# Mutating a nanobody against a bacterial dehydratase

The starting design is a 112-residue nanobody that finds no reliable resting place on its target, a putative bacterial pterin-4-alpha-carbinolamine dehydratase.

Target sequence: MSPLSFQELESELKQLNGWTIENGKLHRAYQFPSFVEAFGFMSSLALVSEALGHHPEWFNVYNRVTIDLTTHDAGGITSKDIEWARKANQLEQFP

Starting nanobody: EVQLVESGGGLVQAGGSLRLSCVASGIDVEKNYIAWYRQPPGNERDWVATIHGSRTEYADSVKGRFTVSRDNAKNTLYLQMNSLEPEDTATYYCWDLNNQIWGQGTLVTVSS

Predicted complex (target, then binder):
Amino acid sequence: MSPLSFQELESELKQLNGWTIENGKLHRAYQFPSFVEAFGFMSSLALVSEALGHHPEWFNVYNRVTIDLTTHDAGGITSKDIEWARKANQLEQFP
Amino acid sequence: EVQLVESGGGLVQAGGSLRLSCVASGIDVEKNYIAWYRQPPGNERDWVATIHGSRTEYADSVKGRFTVSRDNAKNTLYLQMNSLEPEDTATYYCWDLNNQIWGQGTLVTVSS
């Protein structure tokens, strides 16, 4: 699987509200009202991760979750990273 | 603070060559998606070339004539422009996708 072309990545980023590029990875930071809500969000995305066969690099402290996405075998950001990010944004809308 | 500084622009005759530099600070040019754009007089900015890792990509209008490269030790990108045409006249900019930051630009004028 190849990384997205520059124009594909730029186009996808315009549609991914809240996501940026940090250190060559697709990045987003979330803050929730509580730990339970943060953990619930992560738990839902764990199921998404297994269904997609693609898993994030992420970190949780109390009510904060930071997420980085890359495809290590491809050496960059691929459509799998984009799909994961889209699912995360969809879940944000339906907590 | 992230800064991109372009240099190397100037006046050149059609068929000539020119090498542009983009010196970066506050980022690592090896890790980020960095592109060259150009803005012809009275027109919008157009994508020219991108480098990330070992991958390079070019707009159809410059393929075979322009080459993008990187010197990681100097944190610098280069754009080698050969077989220049009057239509290549533009202000050339670096763009860092990660930080969404433009350089100030360097003017290239190609005379017939």

All structures and effects here are computed, with each outcome drawn from comparing predicted interfaces rather than from measurement. Each variant is built on the incumbent, the best design so far, and judged against it. Numbering runs sequentially along each chain, not by an antibody scheme, and residues belong to the nanobody unless assigned to the target.

## A35I, T50L and L97D

With A35I, T50L and L97D, one mutation in each CDR, predicted affinity is lower. Two side chains gain hydrophobic bulk and another becomes acidic, but the placement remains uncertain, so contacts cannot explain the decline. The starting design stays.

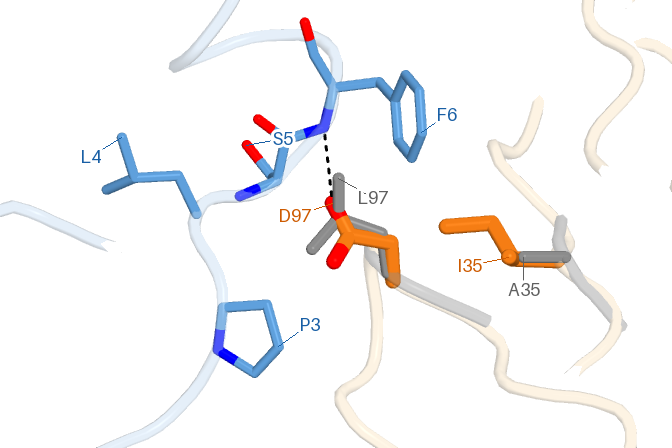
L97D and A35I near target Pro3 to Phe6, with the old binder laid onto the new pose, old side chains gray, new ones orange and target residues blue. In every panel, a dashed line is a polar contact in that particular model; a bond that most other predictions lack is treated as absent in the text.

## T50V and H52M

The CDR2 pair T50V and H52M is predicted to bind far more tightly. A defined pose emerges, with Val50 and Met52 both against target Phe6. Replacing polar groups with nonpolar ones plausibly suits that aromatic ring, although neither mutation can be credited alone. This variant becomes the incumbent.

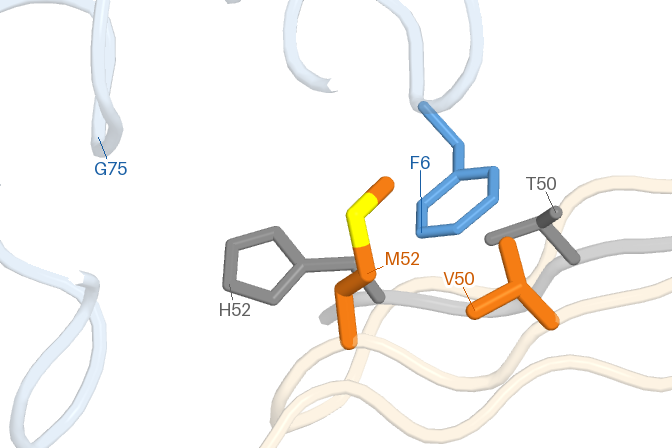
H52M and T50V with target Phe6 and Gly75.

## K31R and L97V

Combining K31R and L97V lowers predicted affinity. In CDR1, Lys31 rests on target Asn23, and arginine adds hydrogen bonds there. In CDR3, however, Leu97 spans the target's helical Phe6, Glu10 and Leu13, whereas the shorter valine reaches only Phe6. The lost coverage may outweigh the new bonds in this setting, and the pair is dropped.

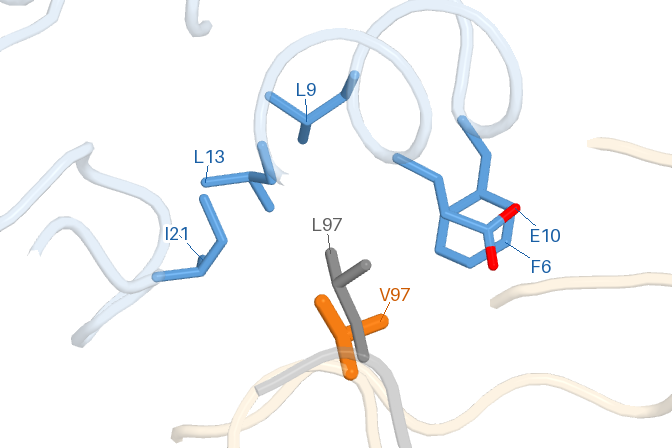
L97V beside target Phe6, Glu10 and Leu13.

## N32W, Y33A and L97V

The variant carrying N32W, Y33A and L97V is predicted to bind better. Asn32 only grazes target Ile21, while tryptophan lays its broad ring against target Glu22. Ala33 keeps target Ile21 but gives up the tyrosine's contacts with Leu9 and Gly24. Met52 now reaches target Leu9, perhaps using the vacated room, and Trp95 trades its packing against target Phe6 and Glu10 for a hydrogen bond to Glu10.

Val97 again touches only target Phe6, so its shorter reach is tolerable in this company. All three mutations are carried forward.

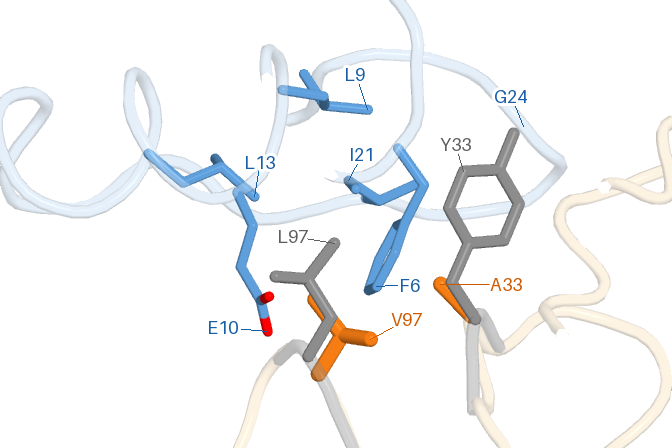
L97V and Y33A with target Phe6, Leu9, Leu13 and Ile21.

## V50T and N98S

Predicted affinity falls steeply with V50T and N98S. Thr50 still meets target Phe6, but brings a hydroxyl to a nonpolar surface. In CDR3, Asn98 lies against the target's strand at Thr20 and Ile21 and hydrogen-bonds to the Ile21 backbone. Serine keeps that bond but loses the packing against Ile21. Either change could be costly, and neither is kept.

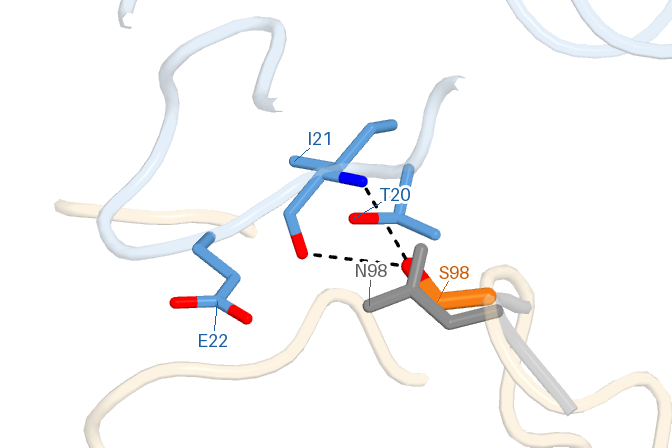
N98S beside target Thr20, Ile21 and Glu22.

## W32Y, A33Y and M52E

Together, W32Y, A33Y and M52E are predicted to bind much more weakly. Tyr32 preserves the contact with target Glu22, and Tyr33 extends to target Phe6 and Leu9. Glu52, though, leaves the hydrophobic patch of target Phe6, Leu9 and Ile21 and hydrogen-bonds to the target's Gly24 backbone. A carboxylate is probably a poor substitute for methionine there. The incumbent stands.

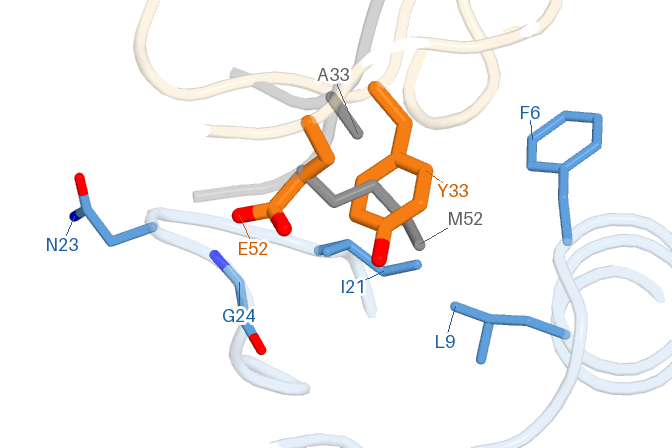
M52E and A33Y with target Phe6, Leu9, Ile21 and Gly24.

## A35M, V97S and N98L

A35M, V97S and N98L give far lower predicted affinity, and the nanobody no longer settles in one place. In the incumbent, Ala35 and Val97 both touch target Phe6. The set enlarges one, makes the other polar and removes the amide at 98, any of which might disrupt the fit. It is discarded.

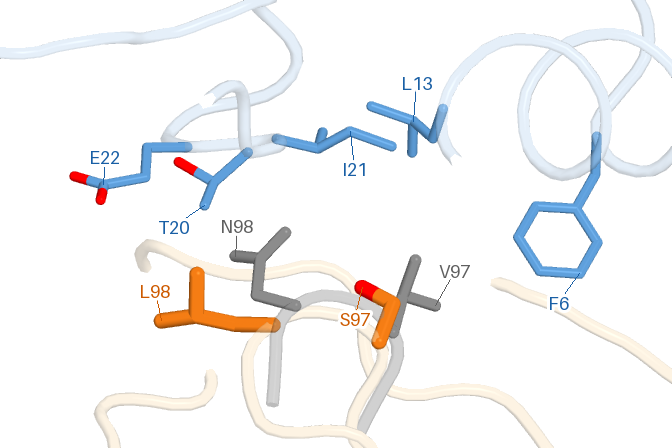
N98L and V97S near target Phe6, Thr20 and Ile21, with the variant laid onto the earlier design's pose.

## V50G, G53W and W95H

With V50G, G53W and W95H, predicted affinity is essentially unchanged. Gly50 nearly loses target Phe6, but Ala33 picks up that ring, and Trp53 leans on target Asn23, which glycine only brushes. His95 preserves the hydrogen bond to target Glu10, as its ring can also donate one. Gains and losses may cancel, and the incumbent remains.

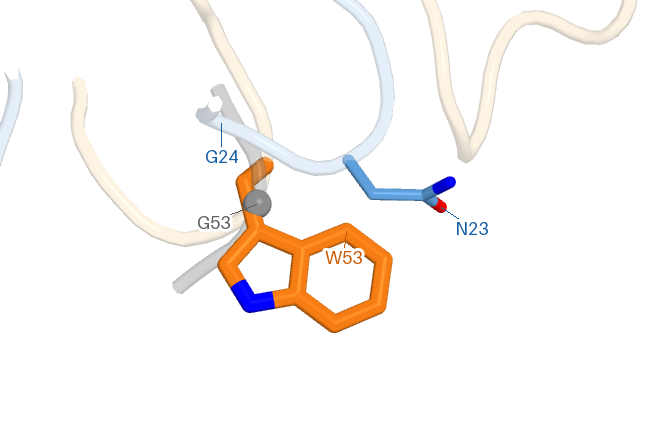
G53W beside target Asn23 and Gly24.

## R55Y and E57R

The CDR2 mutations R55Y and E57R are predicted to bind worse. Position 55 moves from target Pro3 to the loop at Gly75 and Gly76, bonding to its backbone. Glu57 lies along target Ser5 and Phe6 and hydrogen-bonds to the Phe6 backbone, while arginine merely skims Pro3. A carboxylate suits the exposed amide groups at the start of a helix, which may explain part of the loss. Neither mutation stays.

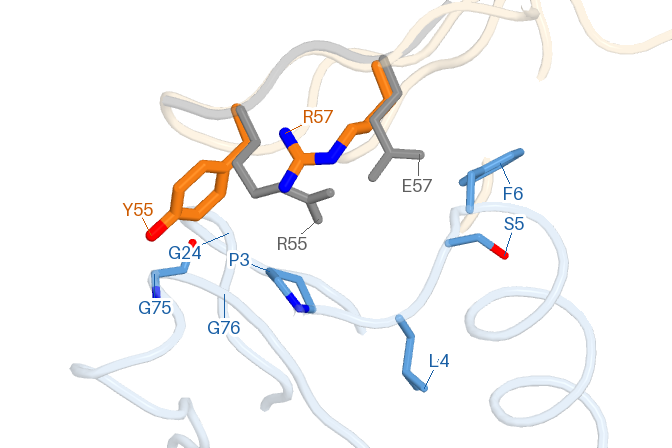
R55Y and E57R with target Pro3 to Phe6, Gly75 and Gly76.

## A33V, V97Y and N98T

A33V, V97Y and N98T bring a large drop in predicted affinity. Val33 adds target Phe6, and Tyr97 stretches to target Glu10 and Leu13. Yet Thr98 loses the backbone bond to target Ile21, and both Tyr37 and Trp95 lose their bonds to target Glu10. Extra bulk apparently does not repay the lost polar anchors, and the set is rejected.

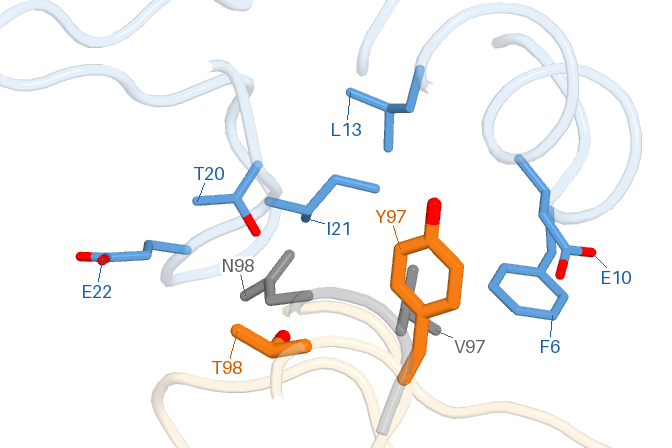
V97Y and N98T with target Phe6, Glu10, Leu13, Thr20 and Ile21.

## K31R and N98T

The pairing of K31R and N98T is predicted to bind far worse. Arg31 retains the backbone bond to target Asn23 and forms a salt bridge with target Glu22. Thr98 bonds to target Thr20 and the Ile21 backbone but, like serine, stops packing against Ile21. That may matter, though the contacts do not readily explain so large a fall. The incumbent holds.

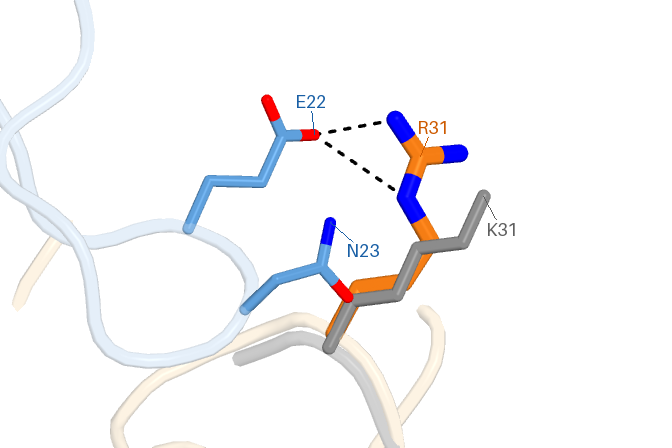
K31R beside target Glu22 and Asn23.

## A33Y, V50T and M52Y

Predicted affinity is much lower for A33Y, V50T and M52Y. Tyr33 spreads over target Phe6, Leu9, Leu13 and Ile21, Thr50 stays on Phe6, and Tyr52 keeps only Leu9 and Ile21. CDR1 shifts as well: Trp32 leaves target Glu22, and the backbone bond to target Asn23 passes from Lys31 to Glu30. Two large rings may crowd this patch. The variant is set aside.

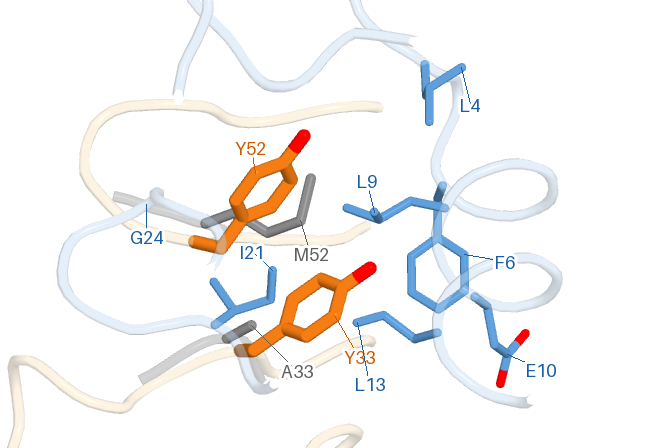
M52Y and A33Y with target Phe6, Leu9, Leu13 and Ile21.

## R55Q and V97A

R55Q with V97A is predicted to bind much more weakly. Gln55 leaves target Pro3 for a bond to the target's Gly75 backbone. Ala97 still touches target Phe6 but offers less nonpolar surface, and Met52 loses that ring. Thinner cover of Phe6 and the departure from Pro3 are both possible causes. Neither mutation is retained.

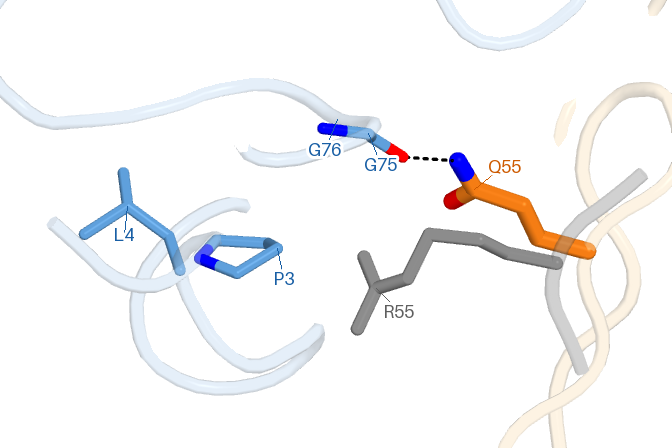
R55Q with target Pro3, Leu4, Gly75 and Gly76.

## M52S, E57P and N98R

For M52S, E57P and N98R, predicted affinity is far lower, and no dependable pose remains. The set removes methionine from the target's hydrophobic patch and replaces the residues that bond to the backbone of target Phe6 and Ile21. With several supports changed at once, no single cause can be named. The incumbent continues.

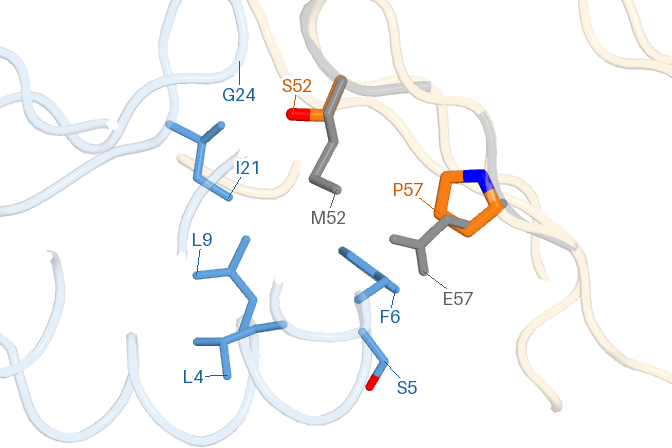
E57P and M52S near target Phe6, Leu9 and Ile21, with the variant laid onto the earlier design's pose.

## M52N and N98L

The double mutant M52N and N98L is predicted to bind far worse, and its placement is uncertain. It puts an amide where methionine meets the target's hydrophobic side chains, and a hydrocarbon where asparagine bonds to the target's backbone. The chemistry seems mismatched at both sites, and the pair is dropped.

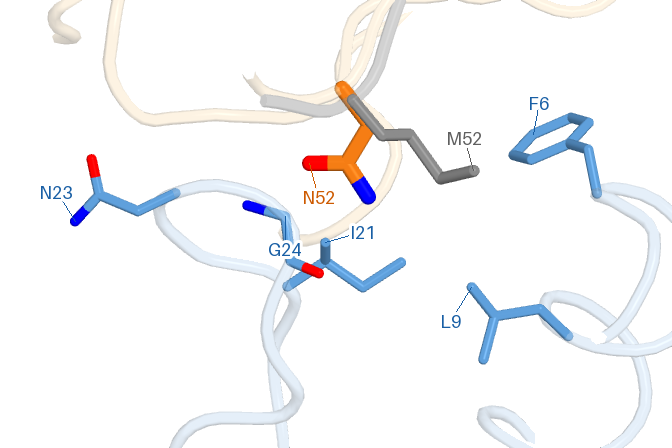
M52N near target Phe6, Leu9 and Ile21, with the variant laid onto the earlier design's pose.

## V50E, G53S and N98R

V50E, G53S and N98R sharply reduce predicted affinity and leave the pose unresolved. Judging from the incumbent, Glu50 would put a charge against target Phe6, Ser53 would add a side chain near target Asn23 and Gly24, and Arg98 may be too long for asparagine's place on the strand. None is carried forward.

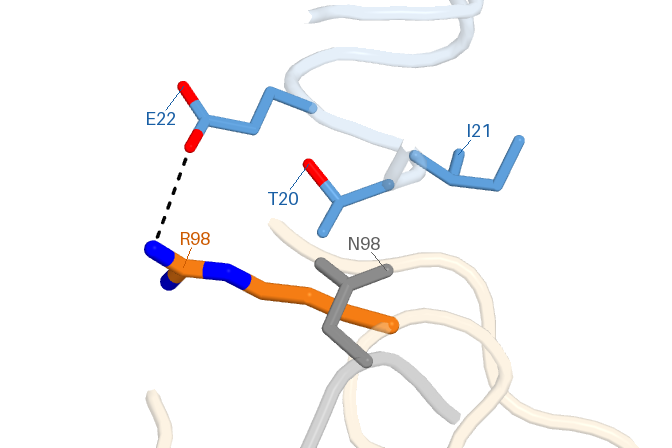
N98R with target Thr20, Ile21 and Glu22.

## K31R and T56I

With K31R and T56I, the nanobody is predicted to bind more tightly. Arg31 keeps lysine's packing and backbone bond at target Asn23 and adds a salt bridge to target Glu22. Position 56 in CDR2 has no persistent target contact as either residue, though it could act indirectly. Framework Tyr37 gains target Phe6 as Met52 loses it, and Glu57 leaves target Ser5.

The salt bridge is a plausible benefit. It also forms in the K31R and N98T variant, which points to Thr98 as the likely liability there. K31R and T56I both join the incumbent.

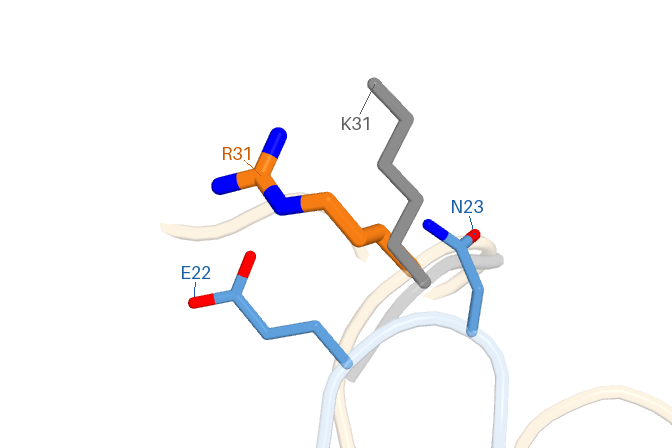
K31R with target Glu22 and Asn23.

## R31Y and R55Y

Substituting R31Y and R55Y lowers predicted affinity. Tyr31 keeps target Asn23 but cannot form the salt bridge to Glu22. In this incumbent, Arg55 rests on target Pro3 and bonds to the Leu4 backbone, whereas tyrosine only grazes Leu4. Both losses probably count, and the arginines stay.

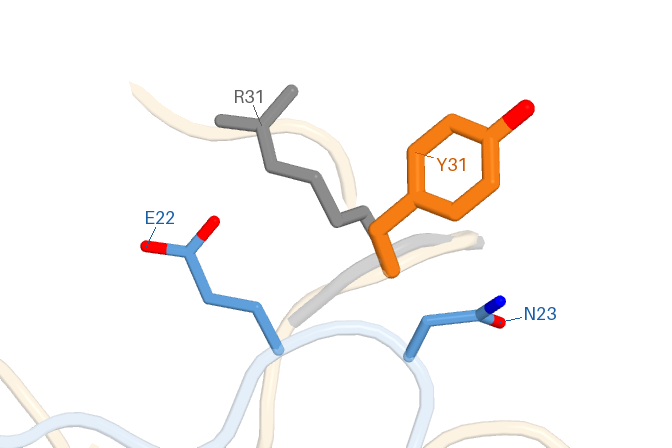
R31Y beside target Glu22 and Asn23.

## R31A and R55K

The variant with R31A and R55K is predicted to bind more weakly. Ala31 keeps only the backbone bond to target Asn23, which needs no side chain. Lys55 preserves the positive charge but swaps target Pro3 and Leu4 for the Gly75 backbone, suggesting that charge alone does not reproduce arginine's fit. The incumbent is unchanged.

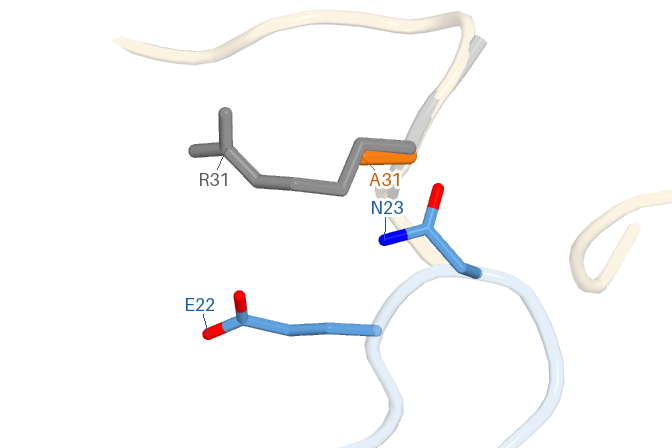
R31A beside target Glu22 and Asn23.

## The resulting design

The best design overall carries K31R, N32W, Y33A, T50V, H52M, T56I and L97V. It has a well-defined modelled interface and is predicted to bind far more tightly than the start.

Final nanobody: EVQLVESGGGLVQAGGSLRLSCVASGIDVERWAIAWYRQPPGNERDWVAVIMGSRIEYADSVKGRFTVSRDNAKNTLYLQMNSLEPEDTATYYCWDVNNQIWGQGTLVTVSS

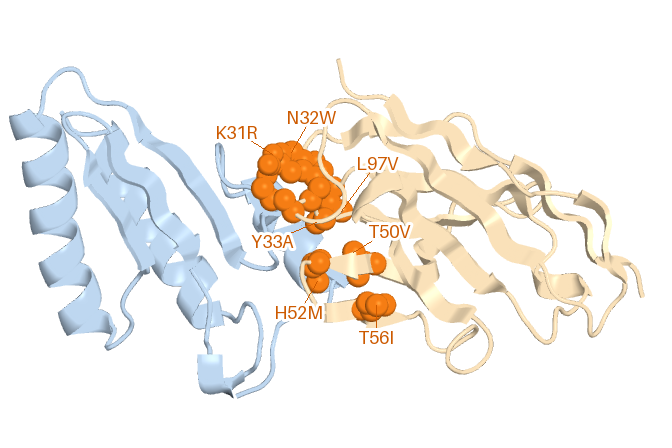
The whole final complex, with the target pale blue, the nanobody pale orange and side chains that differ from the start as orange spheres.

## What this target wants from a binder

The predictions favor a nonpolar cradle for target Phe6, built from Ala35, Val50 and Val97 with framework Tyr37 and Trp47. Beside it, flexible Met52 covers target Leu9 and Ile21, and small Ala33 touches Ile21.

Around this core, they favor well-placed polar groups. Asn98 and Glu57 bond to the backbone of target Ile21 and Phe6, respectively, while Tyr37 and Trp95 donate hydrogen bonds to target Glu10. Arg31 and Trp32 engage target Glu22, and Arg55 holds target Pro3 and Leu4.

The predictions argue against polar or charged residues at 50 and 52, renewed bulk at 33, and replacing Arg55 or Asn98. Every variant that changes Asn98 is predicted to bind far worse. Because mutations always come in groups, these preferences remain inferences about combinations rather than isolated effects.